The starting design is an 89-residue helical minibinder that lays its first helix across strands and loops of its target, a Phage-Barnase-EndoU-ColicinE5/D-RelE like nuclease 3 domain-containing protein from the TACK group. Every structure and binding outcome here is computed, not measured.

The target sequence: MKDLAIYNILTINGACRETDRGAMKVRFSKRVLNHIVKRHPEVEAHVHKIAETVEYPEVIIRGTRGELKALKFYPALPIGPKYLVVVYREIHEEKVIITAYFTSNLAKIRGEIIWIK

The starting binder: GLEAELLQVIRTIGQLELRIFILAYQERMLKKEIRKYERASGGKDPEDRRLIRLNKAIIRILRAMMRIARGKKKANQAREAELRALIAQ

Here is the predicted structure of the unmutated complex.
């Protein structure tokens, strides 16, 4: 019974678990991509992972200004294993990319977890 | 082979890091709730006292789970190092 209660407690945030990726489109322009690569040169060879991470995230975090952060782990990058963090907003029915970067340090990411894979 | 095992160990380490991140977040939220109850009632409402005790019990469980996950992460990091040495031969 205690193990069952522990399981229920750990799934408290499971009510935030929702795979709502259906019709919503990921949108970003060449200008936005150039901005991302200028600030985060390590992303240049991995731009295809931006859409992948938004479509198949492992965690989604809501930042303090309402921006969303999709996180996905990439174990086999040339620079070593990293998490890709994609920052975006949902505008109407589109996911509009703001920025993206790799990190090995999850503790620095601020915000509220709103979804877990 | 050794290279496939290494990739799986790296995946496992990443999964454990995400688990630890989630558990730490859940602890912070329960602590926030405790502070909210303490401010609202000054400790006088019996239902608030019960919820504080429950949240504290859950926090102890979360800390135990984080300790286990960190131990597993360290074990997998040791295995990663061993595999890299074997592959380098």
């Amino acid at each position: 019974m205690k193990d069952l209660a522990i399981y229920n407690i750990l799934t408290i945030n499971g009510a935030c678990r929702e795979t709502d990726r259906g019709a919503m489109k990921v949108r970003f322009s060449k200008r936005v991509l150039n901005h991302i690569v200028k600030r985060h040169p390590e992303v240049e060879a991995h731009v295809h992972k931006i859409a992948e991470t938004v479509e198949y995230p492992e965690v989604i975090i809501r930042g303090t200004r309402g921006e969303l952060k999709a996180l996905k782990f990439y174990p086999a990058l040339p620079i070593g294993p990293k998490y890709l963090v994609v920052v975006y907003r949902e505008i109407h029915e589109e996911k509009v990319i703001i920025t993206a970067y790799f990190t090995s340090n999850l503790a620095k990411i601020r915000g509220e977890i709103i979804w877990i894979k | 082979g050794l290279e496939a095992e290494l990739l799986q160990v790296i995946r496992t380490i990443g999964q454990l890091e995400l688990r630890i991140f989630i558990l730490a977040y859940q602890e912070r939220m329960l602590k926030k709730e405790i502070r909210k109850y303490e401010r609202a009632s000054g400790g006088k409402d019996p239902e608030d006292r019960r919820l504080i005790r429950l949240n504290k019990a859950i926090i102890r469980i979360l800390r135990a789970m984080m300790r286990i996950a960190r131990g597993k992460k360290k074990a997998n990091q040791a295995r990663e190092a061993e595999l890299r040495a074997l592959i380098a031969q």

At one end of that helix, the binder's Leu7, Ile10 and Arg11 gather around target Pro75. In the middle, Glu17 and the backbone of Gly14 hydrogen-bond to target Tyr83, while Leu18 rests on target Glu58 and Val59. Farther along, Phe21, Ile22 and Tyr25 cover a largely hydrophobic target patch that includes Ile61, Leu106, Ile113 and Ile116. The second helix touches target Ile6 and Ile9.

Each variant is compared with the parent, the best design so far.

## A24S

What does A24S do to binding? Essentially nothing, by prediction. Neither alanine nor serine keeps hold of the target here. The hydrogen bond from binder Glu17 to target Tyr83 disappears at no evident cost, and the parent keeps Ala24.

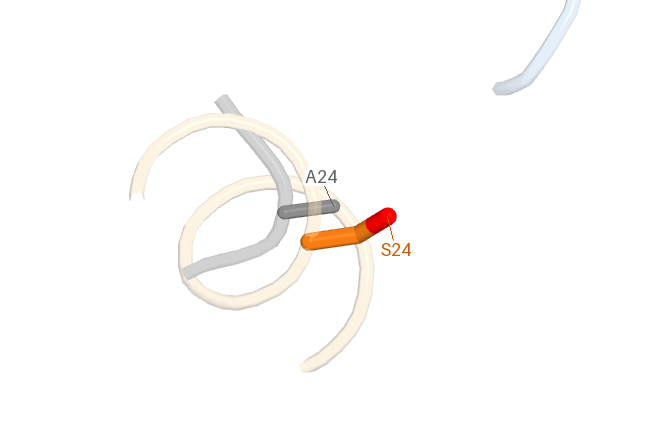
A24S, with the old side chain gray and the new one orange; target residues, blue in these close-ups, are too distant to appear. Here and below, any dashes link polar atoms that lie close in one sampled model; some don't hold up in repeat predictions, and the text doesn't count them.

## L18H

Suppose L18H goes into the binder: what happens? Binding would probably weaken sharply. Leu18 sits against target Glu58 and Val59, and with histidine the binder cannot be reliably placed. A polar ring seems a poor replacement for a greasy side chain on this strand, and Leu18 stays.

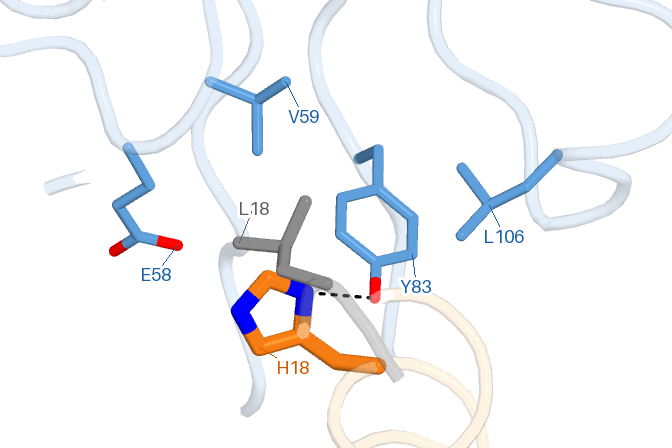
L18H beside target Glu58, Val59, Tyr83 and Leu106.

## F21W

Does F21W disrupt association with the target? No, predicted association improves. Phe21 touches target Ile61 and Leu106. Tryptophan also reaches Val59, Leu71, Ile109 and Ile113, and hydrogen-bonds to the Leu106 backbone.

The larger ring and its NH may suit this patch, but the pose also shifts, so the benefit need not be local. Binder Leu7 gains target Ala76, while Ile10 leaves target Phe73. This variant becomes the parent.

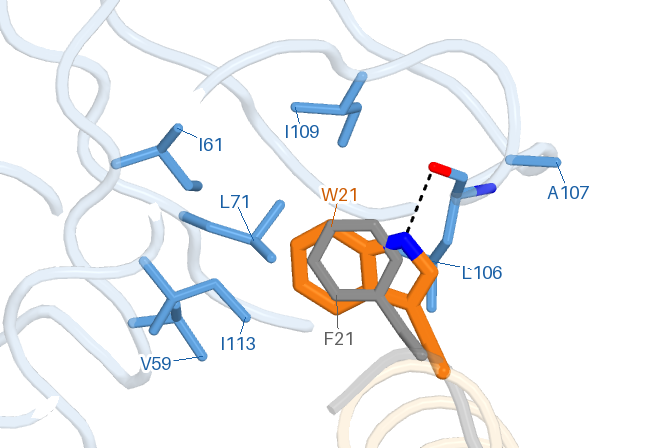
F21W among target Val59, Ile61, Leu71, Leu106, Ile109 and Ile113.

## L7V

What's the call on L7V: keep, cut or indifferent? Indifferent, as modelled binding is flat. Leu7 lies against target Pro75 and Ala76, which the shorter valine only grazes. Close packing here appears dispensable, and the parent is unchanged.

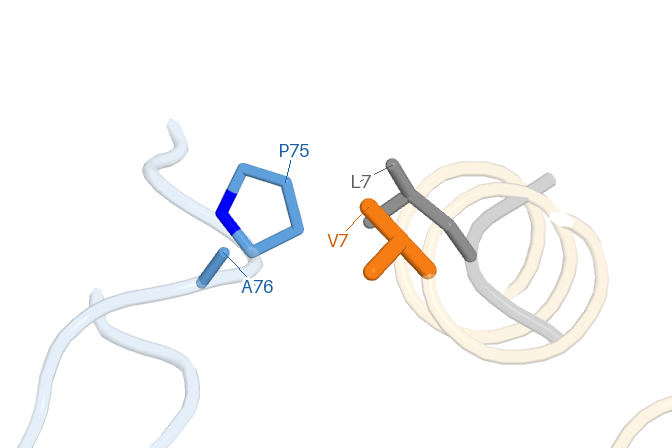
L7V next to target Pro75 and Ala76.

## E17K

Would E17K be a gain or a loss for binding? A predicted gain, and it carries forward. Glu17 hydrogen-bonds to target Tyr83, whereas lysine merely brushes Tyr83 and Leu106, so the contacts don't explain the result. The reversal of charge may play a part.

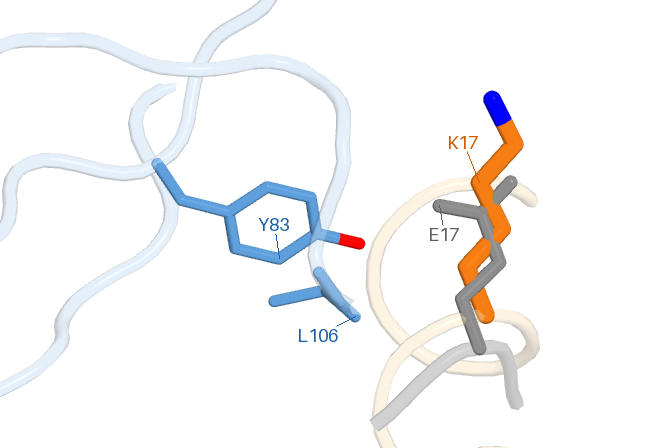
E17K near target Tyr83 and Leu106.

## R19E

In short, how does R19E affect binding? It severely impairs it in the prediction. Arg19 has no lasting contact with the target, yet the glutamate variant finds no convincing bound arrangement. Contacts offer no explanation, though longer-range electrostatics might. Arg19 stays.

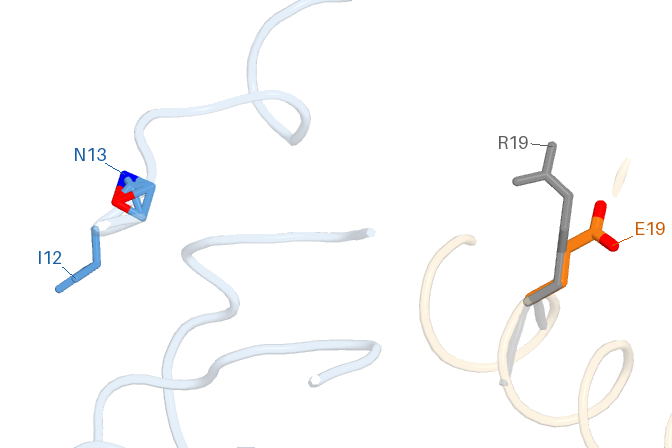
R19E with target Ile12 and Asn13.

## R11Y

If the binder takes on R11Y, what becomes of binding? It would likely improve. Both arginine and tyrosine lean on target Pro75, and binder Leu18 now also meets target Tyr83. Aromatic faces often stack well against proline rings, a plausible source of the benefit. Tyr11 joins the parent.

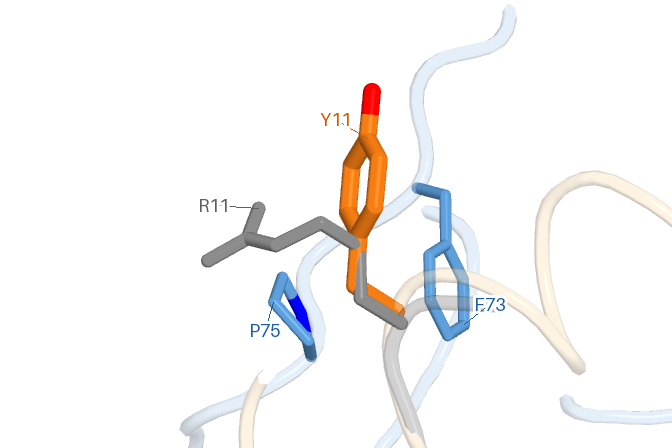
R11Y beside target Phe73 and Pro75.

## I10V

Does I10V disturb the association? No, it is predicted to be about the same. Valine keeps isoleucine's contacts with target Pro75 and Pro81, suggesting that the extra carbon adds little. Binder Tyr25 gains a hydrogen bond to the backbone of target Ile113, but the parent retains Ile10.

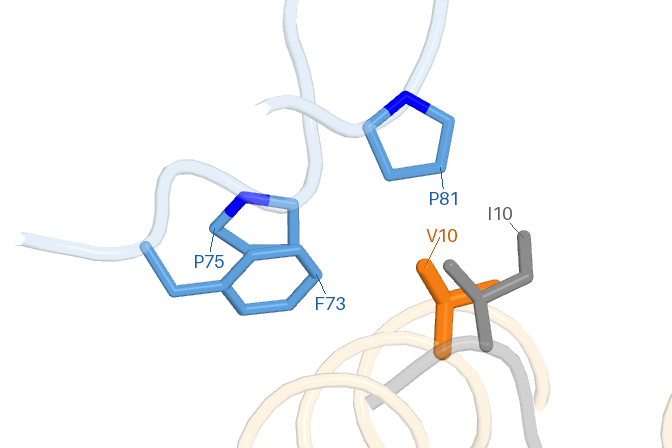
I10V with target Phe73, Pro75 and Pro81.

## Y11N, G14M and Q26W

Keep, cut or indifferent for Y11N, G14M and Q26W together? Cut, because computed binding is far worse. Asn11 still touches target Pro75, and Trp26 settles on target Ile116, which glutamine only skims. Met14 keeps the backbone hydrogen bond and adds packing against target Phe73, Pro81, Tyr83 and Ser104.

Meanwhile, binder Leu7 and Ile10 both lose target Pro75, and Leu7 loses Ala76 too. Bulk at position 14 may lever this end of the helix away, but the blame cannot be assigned to any one substitution.

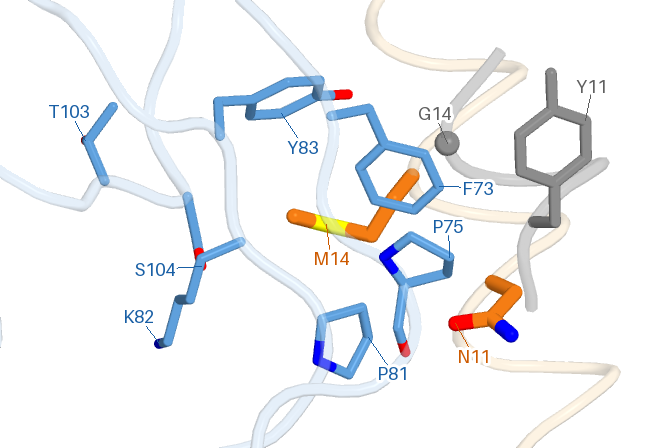
G14M and Y11N amid target Phe73, Pro75, Pro81, Tyr83 and Ser104.

## K17Y, L18R and L51Q

Is the combination of K17Y, L18R and L51Q a gain or a loss? A large predicted loss, so none is kept. In the parent, Lys17 brushes target Tyr83 and Leu106, Leu18 nestles against both and Val59, and Leu51 in the second helix touches target Lys2.

The variant has no dependable placement. Burying a charge at position 18 is a reasonable suspect, given L18H, although the other substitutions may contribute.

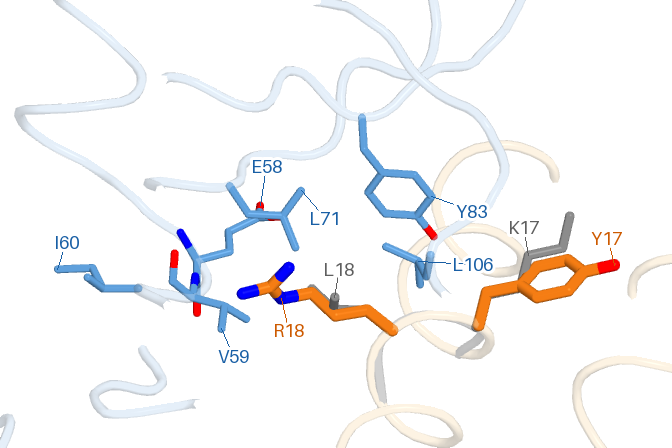
L18R and K17Y laid onto the parent's pose, near target Glu58, Val59, Tyr83 and Leu106.

## Q15M, L30A and E47K

What do Q15M, L30A and E47K do to binding? They improve it in the model, and all three carry forward. Gln15 hydrogen-bonds to target Glu58, whereas methionine lies against Glu58 and Phe73. Binder Tyr11 also gains Phe73, and Leu18 trades target Tyr83 for Glu58.

Binder positions 30 and 47 make no consistent target contact before or after. Nonpolar packing by Met15 is the visible explanation, but the other two could act through helix stability or charge.

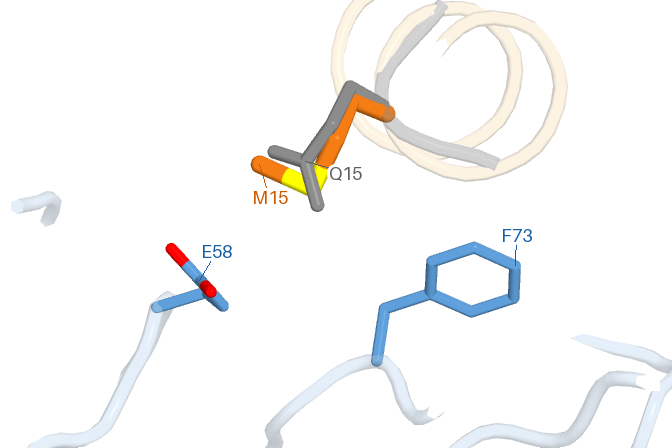
Q15M beside target Glu58 and Phe73.

## G14V

Suppose G14V is introduced: how does binding respond? It would probably become much weaker. Gly14 offers its backbone to target Tyr83 for a hydrogen bond, and with valine no trustworthy complex emerges. The helix likely passes too close to the target to fit a branched side chain. Gly14 stays.

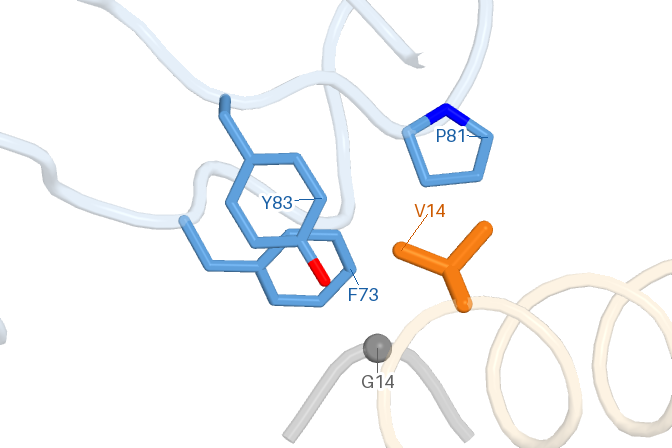
G14V facing target Phe73, Pro81 and Tyr83.

## G14W

Does G14W disrupt the binder's association? Yes, the predicted disruption is severe. Tryptophan preserves glycine's backbone hydrogen bond and presses against target Phe73, Pro81, Tyr83 and Ser104, but binder Ile10 loses target Pro75.

This echoes the Met14 variant. A side chain here can collect contacts of its own while apparently spoiling how the helix sits. The parent again keeps glycine.

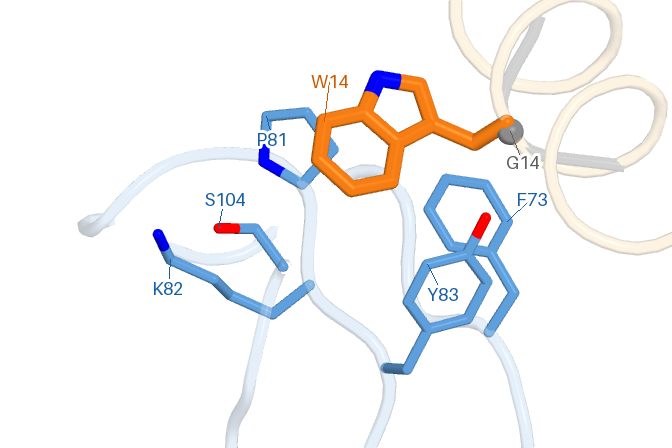
G14W with the parent laid onto the new pose, among target Phe73, Pro81, Tyr83 and Ser104.

## Y25I

What's the verdict on Y25I: keep, cut or indifferent? Cut, since expected binding worsens. Tyr25 lies along target Glu112 and Ile113 and, in this parent, hydrogen-bonds to the Ile113 backbone. Isoleucine retains only the packing against Ile113, so tyrosine's reach and hydrogen bond probably matter.

Nearby, target Ile113 exchanges binder Trp21 for Ile22, and binder Leu18 loses target Val59.

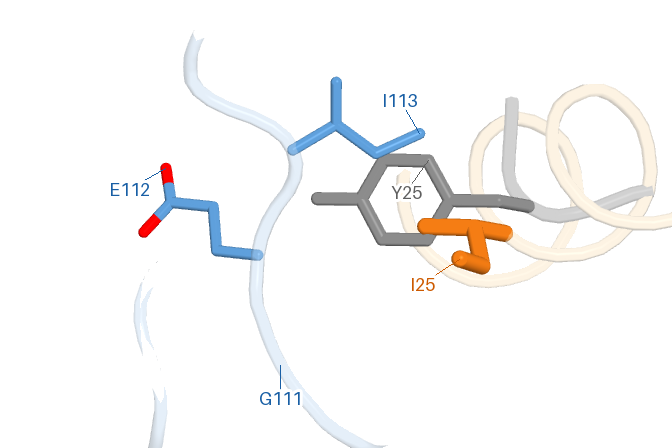
Y25I alongside target Gly111, Glu112 and Ile113.

## I10V in the newer parent

With Met15, Ala30 and Lys47 in place, would I10V be a gain or a loss? Neither, according to the prediction. Both side chains again meet target Pro75 and Pro81, so either seems sufficient for these loop residues. Ile10 remains.

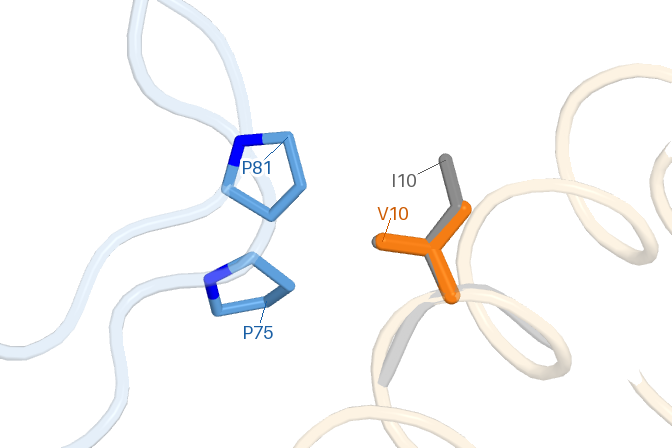
I10V by target Pro75 and Pro81, with the parent laid onto the new pose.

## I22Y

Briefly, what is the effect of I22Y? Predicted binding falls steeply. Ile22 rests on target Ile116, and tyrosine reaches Ile113 as well. However, binder Leu18 leaves target Glu58 and Val59 for Tyr83, while Trp21 picks up Val59. The large ring may push the helix out of its preferred seat, and Ile22 is retained.

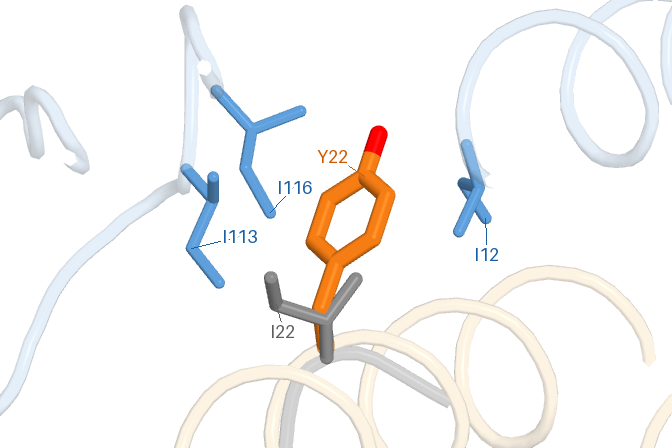
I22Y near target Ile12, Ile113 and Ile116, with the parent laid onto the new pose.

## W21F

What would happen if W21F restored the starting residue? Probably little change in binding. Phenylalanine keeps target Ile61, Leu106 and Ile113, but gives up Leu71, Ile109 and the hydrogen bond to the Leu106 backbone. Binder Ile22 gains Ile113.

Tryptophan's earlier advantage therefore seems to depend on the rest of the binder, perhaps because the intervening substitutions now help hold the pose. The parent keeps Trp21.

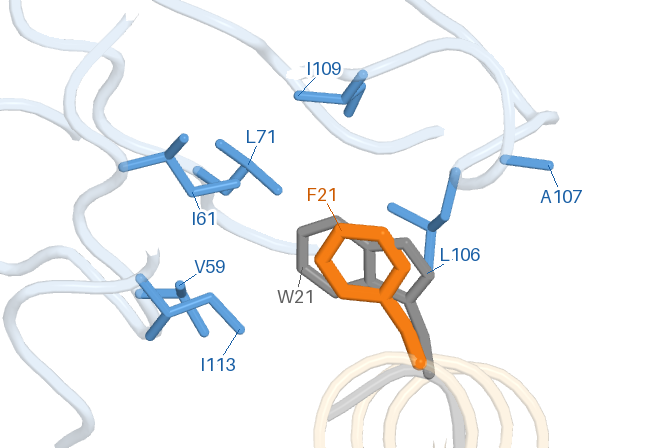
W21F among target Ile61, Leu71, Leu106, Ile109 and Ile113.

## What the target wants

The best design carries R11Y, Q15M, E17K, F21W, L30A and E47K. It is predicted to bind far better than the start, and its interface is modelled with confidence.

Its sequence: GLEAELLQVIYTIGMLKLRIWILAYQERMAKKEIRKYERASGGKDPKDRRLIRLNKAIIRILRAMMRIARGKKKANQAREAELRALIAQ

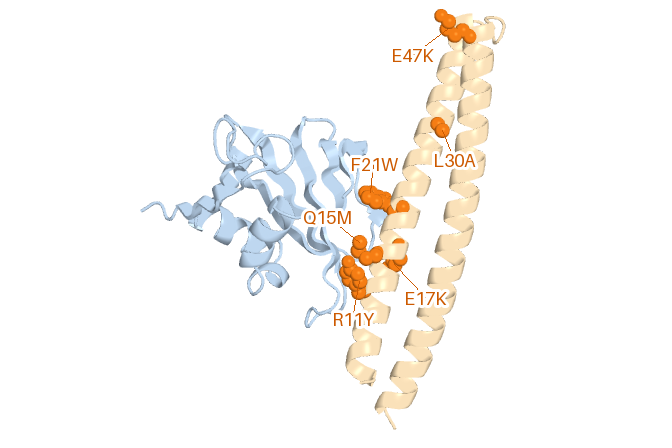
The final complex, with the target pale blue, the binder pale orange and side chains that differ from the start as orange spheres.

The predictions favor a mostly hydrophobic face on the binder's first helix, seated close to the target. At its center they favor glycine at 14, with its backbone bonded to target Tyr83, and leucine at 18, against target Glu58, Val59 and Leu106.

Around target Phe73 and Pro75, tyrosine is preferred to arginine at binder position 11, while the aliphatic residues at 7 and 10 each tolerate valine. Methionine fits at 15, though it is only tested alongside Ala30 and Lys47. At the other end, the models favor an aromatic ring at 21, where tryptophan and phenylalanine finish about level, isoleucine at 22 against target Ile116, and tyrosine at 25 reaching the backbone of target Ile113. Lysine at 17 and arginine at 19 both fare better than glutamate, despite little direct contact.

The predictions argue against adding bulk at 14, placing polar or charged residues at 18, putting glutamate at 19 or tyrosine at 22, and shortening Tyr25 to isoleucine. A larger side chain that touches more of the target can still be a poor trade when its neighbors lose their places.